# Nanobody designs against a bacterial DUF6985 domain

The surface covered by the binder ran across several strands of a bacterial DUF6985 domain-containing protein, taking in the neighboring loops, a short helical stretch and the end of the chain. It mixed aromatic and aliphatic side chains with acidic and other polar ones. All structures and binding effects described here were inferred by computation, and none was observed in an experiment.

Target sequence: MNKQKINVWGRDFELDVVYDCYEGEEVLSTQREALERFLTMPILISDSKKAVENYCLNRNSDEIGAQSVENIFKYVIPKSLYIQRTADDSRVVALMCAYKFDVDNGIAVVFKNERFDRVGTQNIIL

Starting nanobody: DVQLQASGGGSVQAGGSLRLSCVASQNIPPIIFSGWYRQVPGSQRERVALIFSTLTDYAGSVEGRFTISRDNAKNSIYLQMNNLKPEDSAVYYCRAYDRGLYWGQGTQVTVSS

In silico complex, binder last:
């Protein structure tokens, strides 16, 4: 299985790399480029931390019991990088995470064309 | 490793119905993410229906006509396709995402006028 060591919000993880590709077909060159560019820009992940913390607070402030997230890894654990197959040659990478308060739906942190795009449940990128 | 077997395709007149089935060949609980895609020759696969834990979502072109469902006991997902139109003709693929990405083999749906 394809794995990538990556620092997420200050902690190192070994994440699965999951390419959205068709059975028996190769990964698209745009998908390989998406991952390559993403990995050269660690600032993308670090800058997403606040957006993910805000997502957690907007949905689960009562369970968190605070106005800020002191330790994001108490609630959110990165699991994989998902590389979307796109029709328009855009480069879309998502950090797919387990979420303590929504085990079934998790969290996806979406980056498009080397810019933070959005945070939501994992279905938004699948 | 997960292997998915899609079936239930066939030929039908416009306005008719078909039910697609997708069975995992291994009993792999849980299948966390599942869905149906379709492909017309020369195009990329497009998502038709998603079933993700308790959430479902549909392409606008099929909303109100197609229903995705899951039977965990049979390790299966289904796509009920009603009021079929010629535009629905395609090869249909099921998909699962569970620490990896898995595709079923396609099943052909042909809708004639």
């Amino acid at each position: 299985m394809n794995k990538q060591k990556i620092n997420v919000w200050g902690r190192d993880f070994e994440l699965d790399v999951v390419y959205d590709c068709y059975e028996g077909e190769e990964v698209l060159s745009t998908q390989r480029e998406a991952l390559e560019r993403f990995l050269t820009m660690p600032i993308l992940i670090s800058d997403s931390k606040k957006a993910v913390e805000n997502y957690c607070l907007n949905r689960n402030s009562d369970e968190i019991g605070a106005q800020s997230v002191e330790n994001i890894f108490k609630y959110v654990i990165p699991k994989s990088l998902y590389i979307q197959r796109t029709a328009d040659d855009s480069r879309v990478v998502a950090l797919m995470c387990a979420y303590k308060f929504d085990v079934d739906n998790g969290i996806a942190v979406v980056f498009k064309n080397e810019r933070f795009d959005r945070v939501g449940t994992q279905n938004i990128i699948l | 490793d997960v292997q998915l077997q899609a079936s239930g395709g066939g030929s039908v007149q416009a306005g008719g119905s078909l039910r697609l089935s997708c069975v995992a060949s291994q009993n792999i609980p849980p299948i966390i993410f599942s869905g149906w895609y379709r492909q017309v020759p020369g195009s990329q696969r497009e998502r038709v229906a998603l079933i993700f834990s308790t959430l479902t979502d549909y392409a606008g072109s099929v909303e109100g006509r197609f229903t995705i469902s899951r039977d965990n006991a049979k390790n299966s997902i289904y796509l009920q396709m009603n009021n079929l139109k010629p535009e629905d003709s395609a090869v249909y693929y099921c998909r699962a995402y569970d620490r990896g990405l898995y595709w079923g083999q396609g099943t052909q749906v042909t809708v004639s006028s």

The binder was a 113-residue VHH, numbered sequentially along its chain rather than by an antibody scheme. It began as the working design, although it could not be placed reliably on the target. Each new design was made from the working design of the time and compared with it.

## Design 1: Y97L and G100A

Binding was evaluated for Y97L with G100A, which together were predicted to hurt it. These CDR3 changes replaced an aromatic ring with a branched side chain and added a methyl group at a flexible glycine. The binding mode was uncertain before and after, so contacts offered no explanation. The pair was dropped.

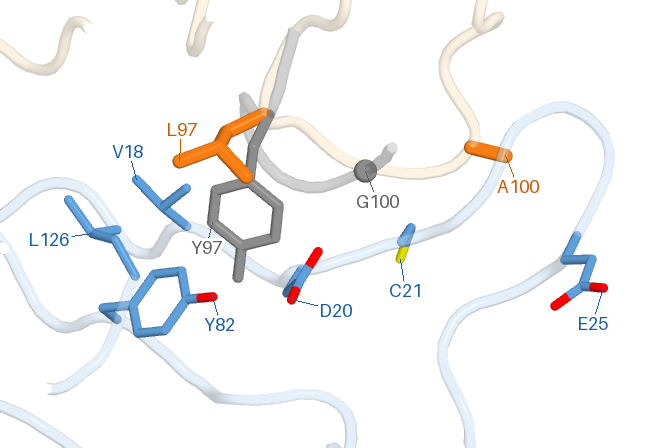
Y97L and G100A near target V18, D20, Y82 and L126, with the old binder laid onto the new pose, old side chains in gray, new ones in orange and target residues in blue. Dashes in these pictures mark polar contacts in a single prediction; only those that persist from model to model count as bonds in the text.

## Design 2: Y97L

On its own, Y97L decreased the binder's predicted affinity. Again there was no dependable pose to interpret, but removing the tyrosine was evidently unfavorable even with binder G100 intact. The change was not kept.

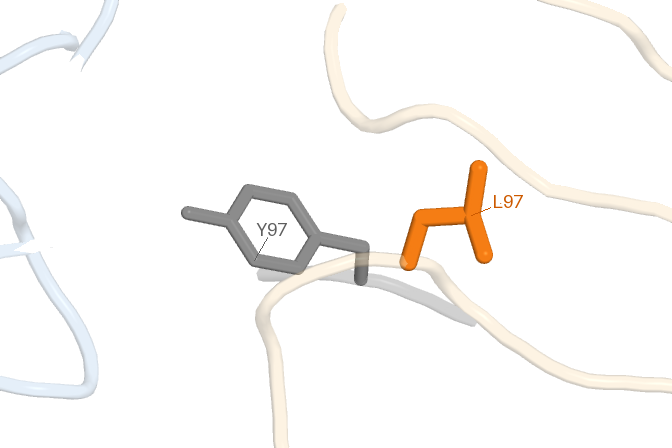
Y97L with the old binder laid onto the new pose and no target residue close enough to be drawn.

## Design 3: Y97V and G100S

When Y97V and G100S were modeled together, the complex was destabilized. Valine shortened binder position 97 further, while serine added a hydroxyl at 100. The placement remained unresolved and the two effects could not be separated, so the starting sequence stayed in use.

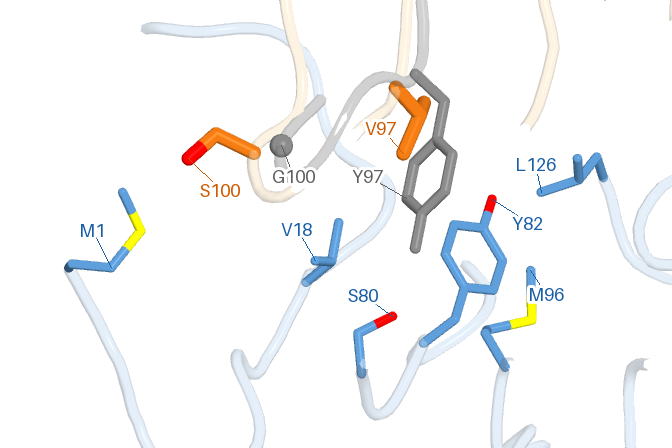
Y97V and G100S with target M1, V18, S80, Y82, M96 and L126.

## Design 4: T54R

In this binder, T54R boosted predicted binding. The model now gave an interpretable pose, yet the new CDR2 arginine made no lasting contact with the target. Added positive charge may have suited the acidic surface, though no specific interaction accounted for the gain. T54R entered the working design.

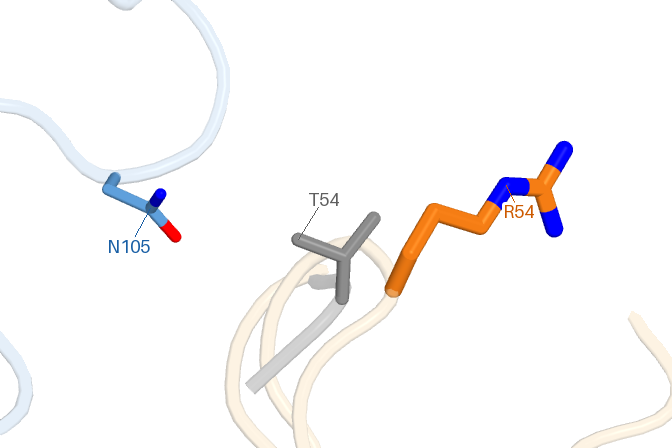
T54R with target N105.

## Design 5: L101F

Evaluation of L101F indicated a large loss of predicted binding. Binder L101, in CDR3, had rested against target D20, and with phenylalanine there the complex lost its defined arrangement. A rigid aromatic ring may have been too bulky for the space beside that aspartate. Leucine was retained.

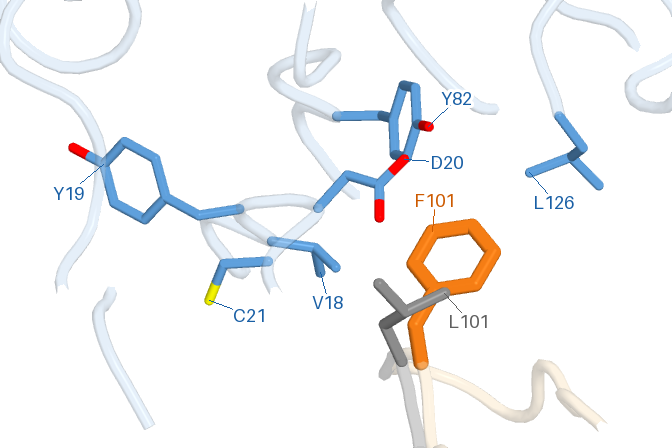
L101F with target V18, Y19, D20, C21, Y82 and L126.

## Design 6: F52K

Within CDR2, the F52K change increased the computed affinity. The phenylalanine had lain against target N123, whereas the lysine lay along target D104 and hydrogen-bonded to its backbone. A flexible, positively charged donor plausibly suited this acidic loop better than a nonpolar ring.

The wider interface shifted too. Binder Q44, Y97 and L101 gained contact with target T86, V18 and Y82, respectively, while binder I32 left target D104 and binder F33 left target N105. F52K was carried forward alongside T54R.

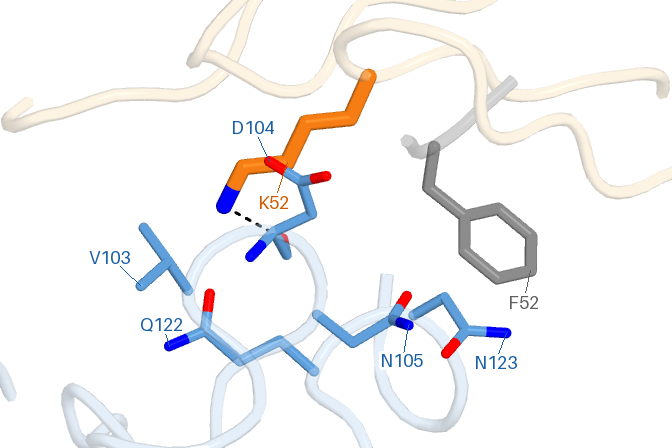
F52K with target V103, D104, N105, Q122 and N123.

## Design 7: R95D

When R95D was modeled, the complex was strongly destabilized. Binder R95, in CDR3, had formed a salt bridge with target D20 and a hydrogen bond to target Y82. With aspartate, no trustworthy pose remained. Reversing the charge probably replaced attraction to target D20 with repulsion, and the shorter side chain lacked arginine's reach. The change was discarded.

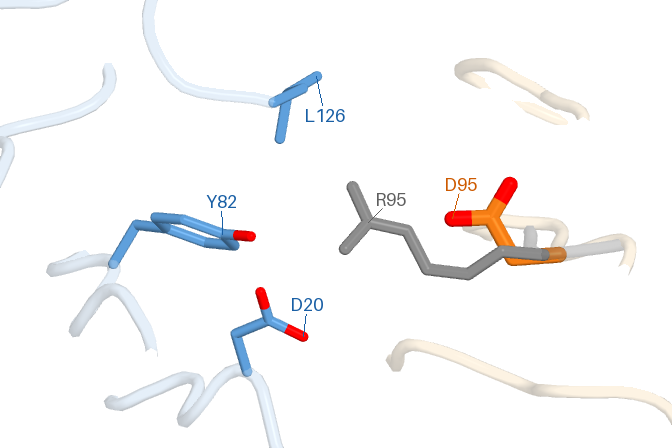
R95D with target D20, Y82 and L126, the variant laid onto the earlier design's pose.

## Design 8: G100S

In this binder, G100S left predicted binding about the same. The glycine had only grazed target V18, and the serine made similarly faint contact with target M1, while binder L101 drew away from target Y82. Position 100 appeared to sit at the rim of the interface, where a small polar side chain was tolerated. The working design kept its glycine.

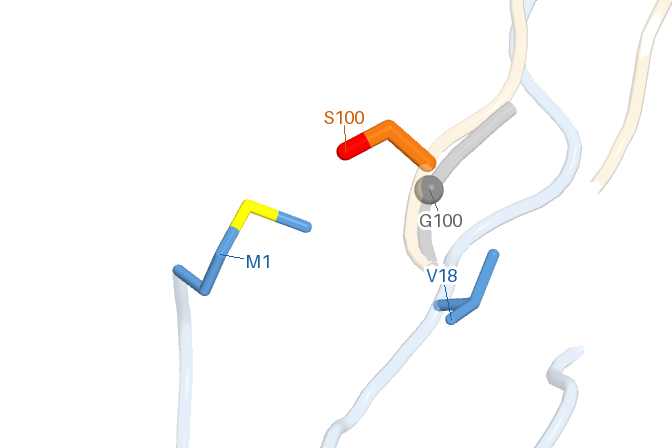
G100S with target M1 and V18.

## Design 9: R99K

Binding was evaluated for R99K, which was predicted to help. Both side chains were positive, and both merely brushed target D16 and V18 from CDR3. The only contact difference was that binder L101 no longer met target Y82, as had also happened with G100S, so the contacts left the gain unexplained. R99K joined the working design.

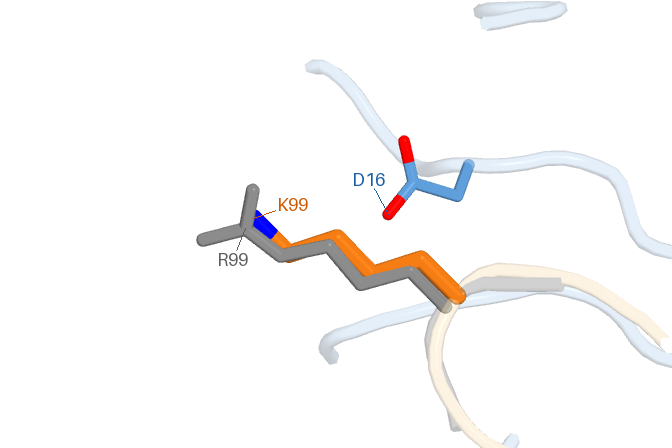
R99K with target D16.

## Design 10: I32K and Y97L

Together, I32K and Y97L decreased the expected affinity. Binder position 32, in CDR1, held no steady contact with either side chain. Binder Y97, however, had nestled among target V18, Y82, M96 and L126 and hydrogen-bonded to target S80. Leucine kept only the contact with target Y82.

Elsewhere, binder F33 lost target Q122 and L126, and binder K52 stopped lying along target D104, which binder S53 now leaned against. Poorer filling of the hydrophobic patch was a plausible cause, though this pair alone could not establish it. Neither change was adopted.

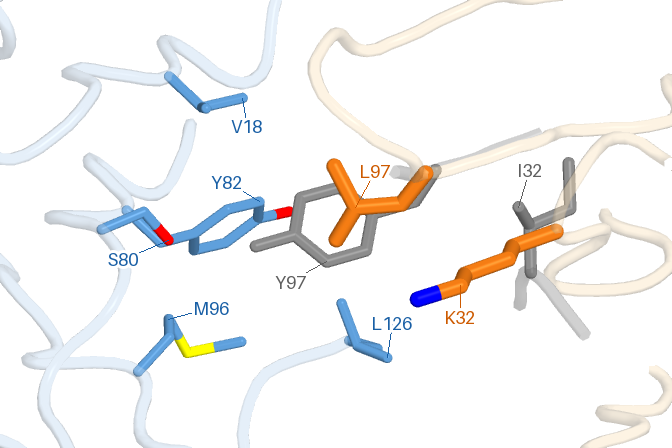
Y97L and I32K with target V18, S80, Y82, M96 and L126.

## Design 11: L55S

When L55S was modeled, the stability of the complex was essentially unaffected. The CDR2 leucine had rested on target N105, while the serine hydrogen-bonded to target D104, including through the backbone. Binder R47 gained a hydrogen bond to the backbone of target L126, and binder K52 traded its bond to the backbone of target D104 for bonds to target N105 and N123.

Against this, binder Q44 and R45 lost hydrogen bonds to target R85 and Y22, respectively. The gains and losses seemed to cancel, and L55 stayed.

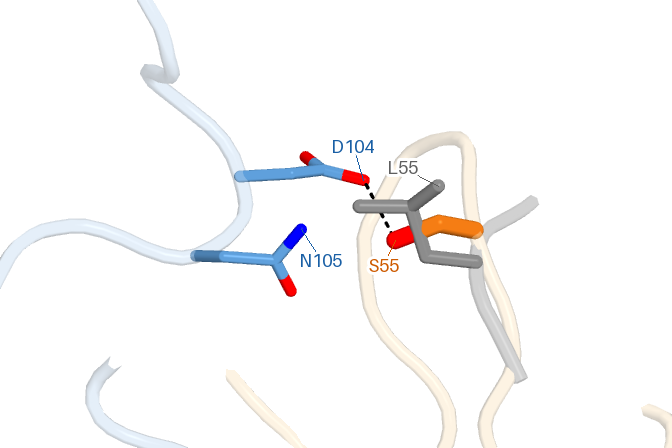
L55S with target D104 and N105.

## Design 12: Y97L

In the current working design, Y97L alone sharply reduced predicted binding. Leucine still reached target Y82 and L126 but gave up target V18 and M96, along with the hydrogen bond to target S80. Hydrophobicity was apparently not enough, and the site seemed to need the breadth of the ring and perhaps its hydroxyl. Tyrosine was retained.

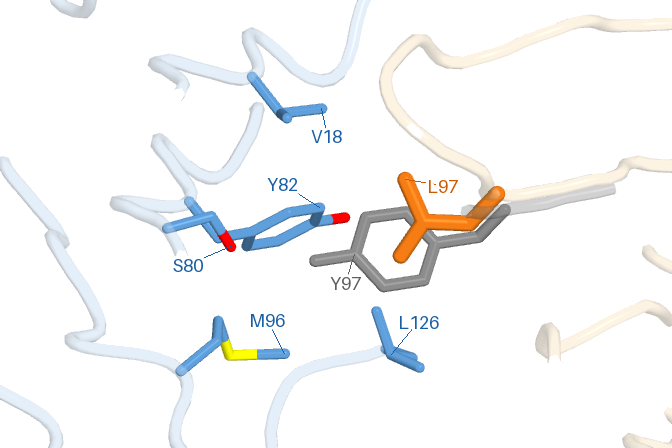
Y97L with target V18, S80, Y82, M96 and L126.

## Design 13: S53R and Y97L

Evaluated as a pair, S53R and Y97L hurt predicted binding. In CDR2, binder S53 had hydrogen-bonded to target D104, and the arginine lay against that residue and formed a salt bridge with it. Of the tyrosine's former partners, binder L97 touched only target L126.

The penalty was smaller than for Y97L alone, suggesting that the new charge pair offered some compensation. S53R was not tried by itself, and both changes were set aside.

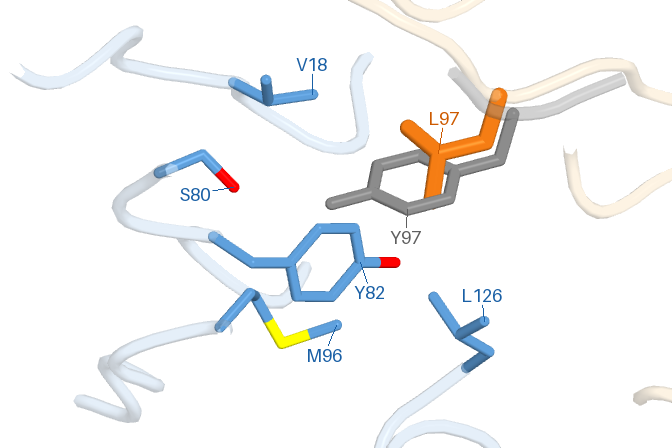
Y97L with target V18, S80, Y82, M96 and L126.

## Design 14: Y97E

Within the binder, Y97E greatly decreased the computed affinity. The tyrosine's hydrophobic contacts and its hydrogen bond to target S80 gave way to a complex that could not be positioned with any certainty. A carboxylate would probably be costly to bury among target V18, M96 and L126, especially near the acidic target D20. The change was rejected.

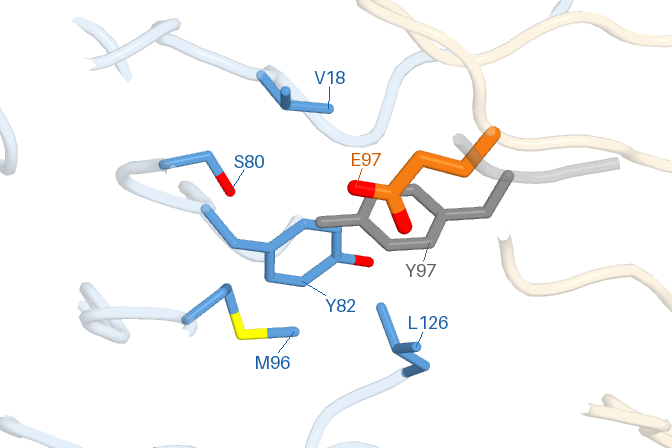
Y97E with target V18, S80, Y82, M96 and L126.

## Design 15: L55D and R95Y

When L55D and R95Y were modeled together, the complex was destabilized. Binder D55 lost the leucine's contact with target N105 and found no stable partner. Binder Y95 settled against target L126, without the arginine's salt bridge to target D20 or hydrogen bond to target Y82.

The framework rearranged: binder R45 took up a salt bridge with target D20 and lost its backbone bond to target Y22, which binder Q39 now bonded. Binder Q44 left target R85 and T86, while binder F33 reached target N105. Either the missing arginine or the added negative charge near an acidic loop could have been responsible. Neither change was kept.

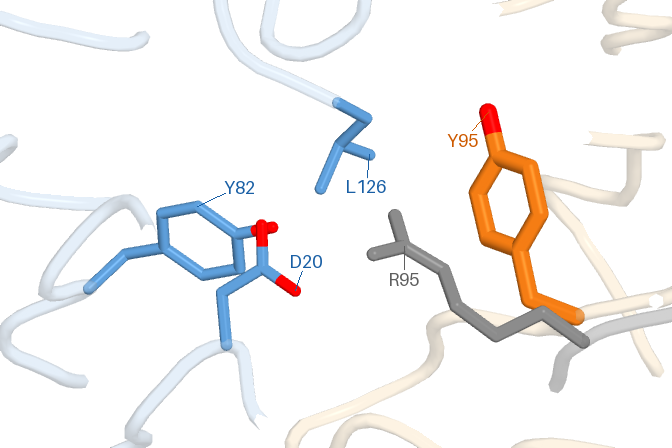
R95Y with target D20, Y82 and L126.

## Design 16: I32K and L101S

In this binder, I32K with L101S boosted predicted binding. Binder K32, like the isoleucine, had no persistent target contact. Binder L101 had leaned on target V18 and D20, whereas the serine stayed against target D20 and hydrogen-bonded to it. New hydrogen bonds also linked binder W103 to target D20, binder K52 to target N123, and binder R47 to the backbone of target L126. Binder F33 left target Q122, and binder Q44 left target R85 and T86.

A small donor beside the aspartate made chemical sense and fitted the poor result with phenylalanine. Still, I32K had seemed to soften the Y97L penalty in design 10, so the gain could not be assigned to serine alone. Both changes were carried forward.

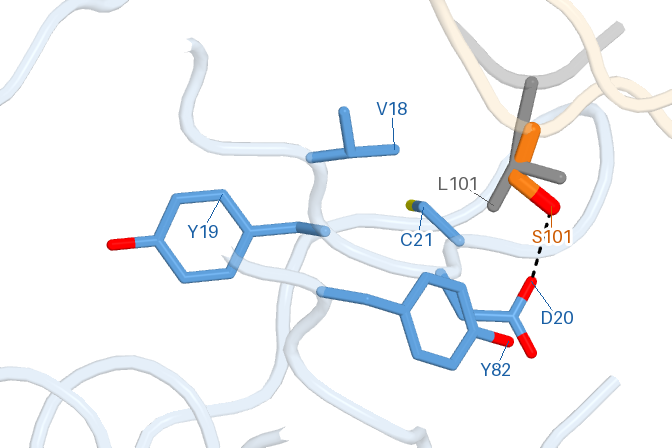
L101S with target V18, Y19, D20, C21 and Y82.

## The final design

Design 16 was the best overall, carrying I32K, F52K, T54R, R99K and L101S. It was predicted to bind far better than the start and had a confidently modeled interface.

Final nanobody: DVQLQASGGGSVQAGGSLRLSCVASQNIPPIKFSGWYRQVPGSQRERVALIKSRLTDYAGSVEGRFTISRDNAKNSIYLQMNNLKPEDSAVYYCRAYDKGSYWGQGTQVTVSS

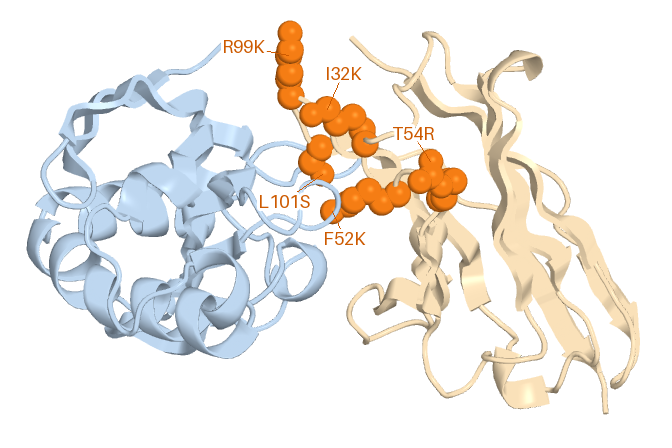
The final complex, with the target in pale blue, the binder in pale orange and the side chains that differ from the start as orange spheres.

## What the predictions favored on this target

The predictions favored a broad aromatic side chain on the hydrophobic patch. In the final model, binder Y97 covered target Y82, M96 and L126, with binder F33 and Y37 also meeting target L126. Around target D20, they favored positive charge and hydrogen-bond donors: binder R95 supplied the salt bridge and bonded to target Y82, while binder S101 and W103 hydrogen-bonded to the aspartate. Binder R45 and W103 rested against target Y22.

At target D104 and N123, a long, positive donor was preferred at binder position 52. Binder R47 added bonds to the backbone of target N123 and L126, while binder L50 and L55 lay against target N123 and D104, respectively. Serine was tolerated at binder positions 55 and 100, and the final design's basic residues at 32, 54 and 99 made little or no direct contact.

The changes to avoid, by these predictions, were an aliphatic or acidic replacement for binder Y97, loss of the positive charge at 95, and a bulky ring at 101.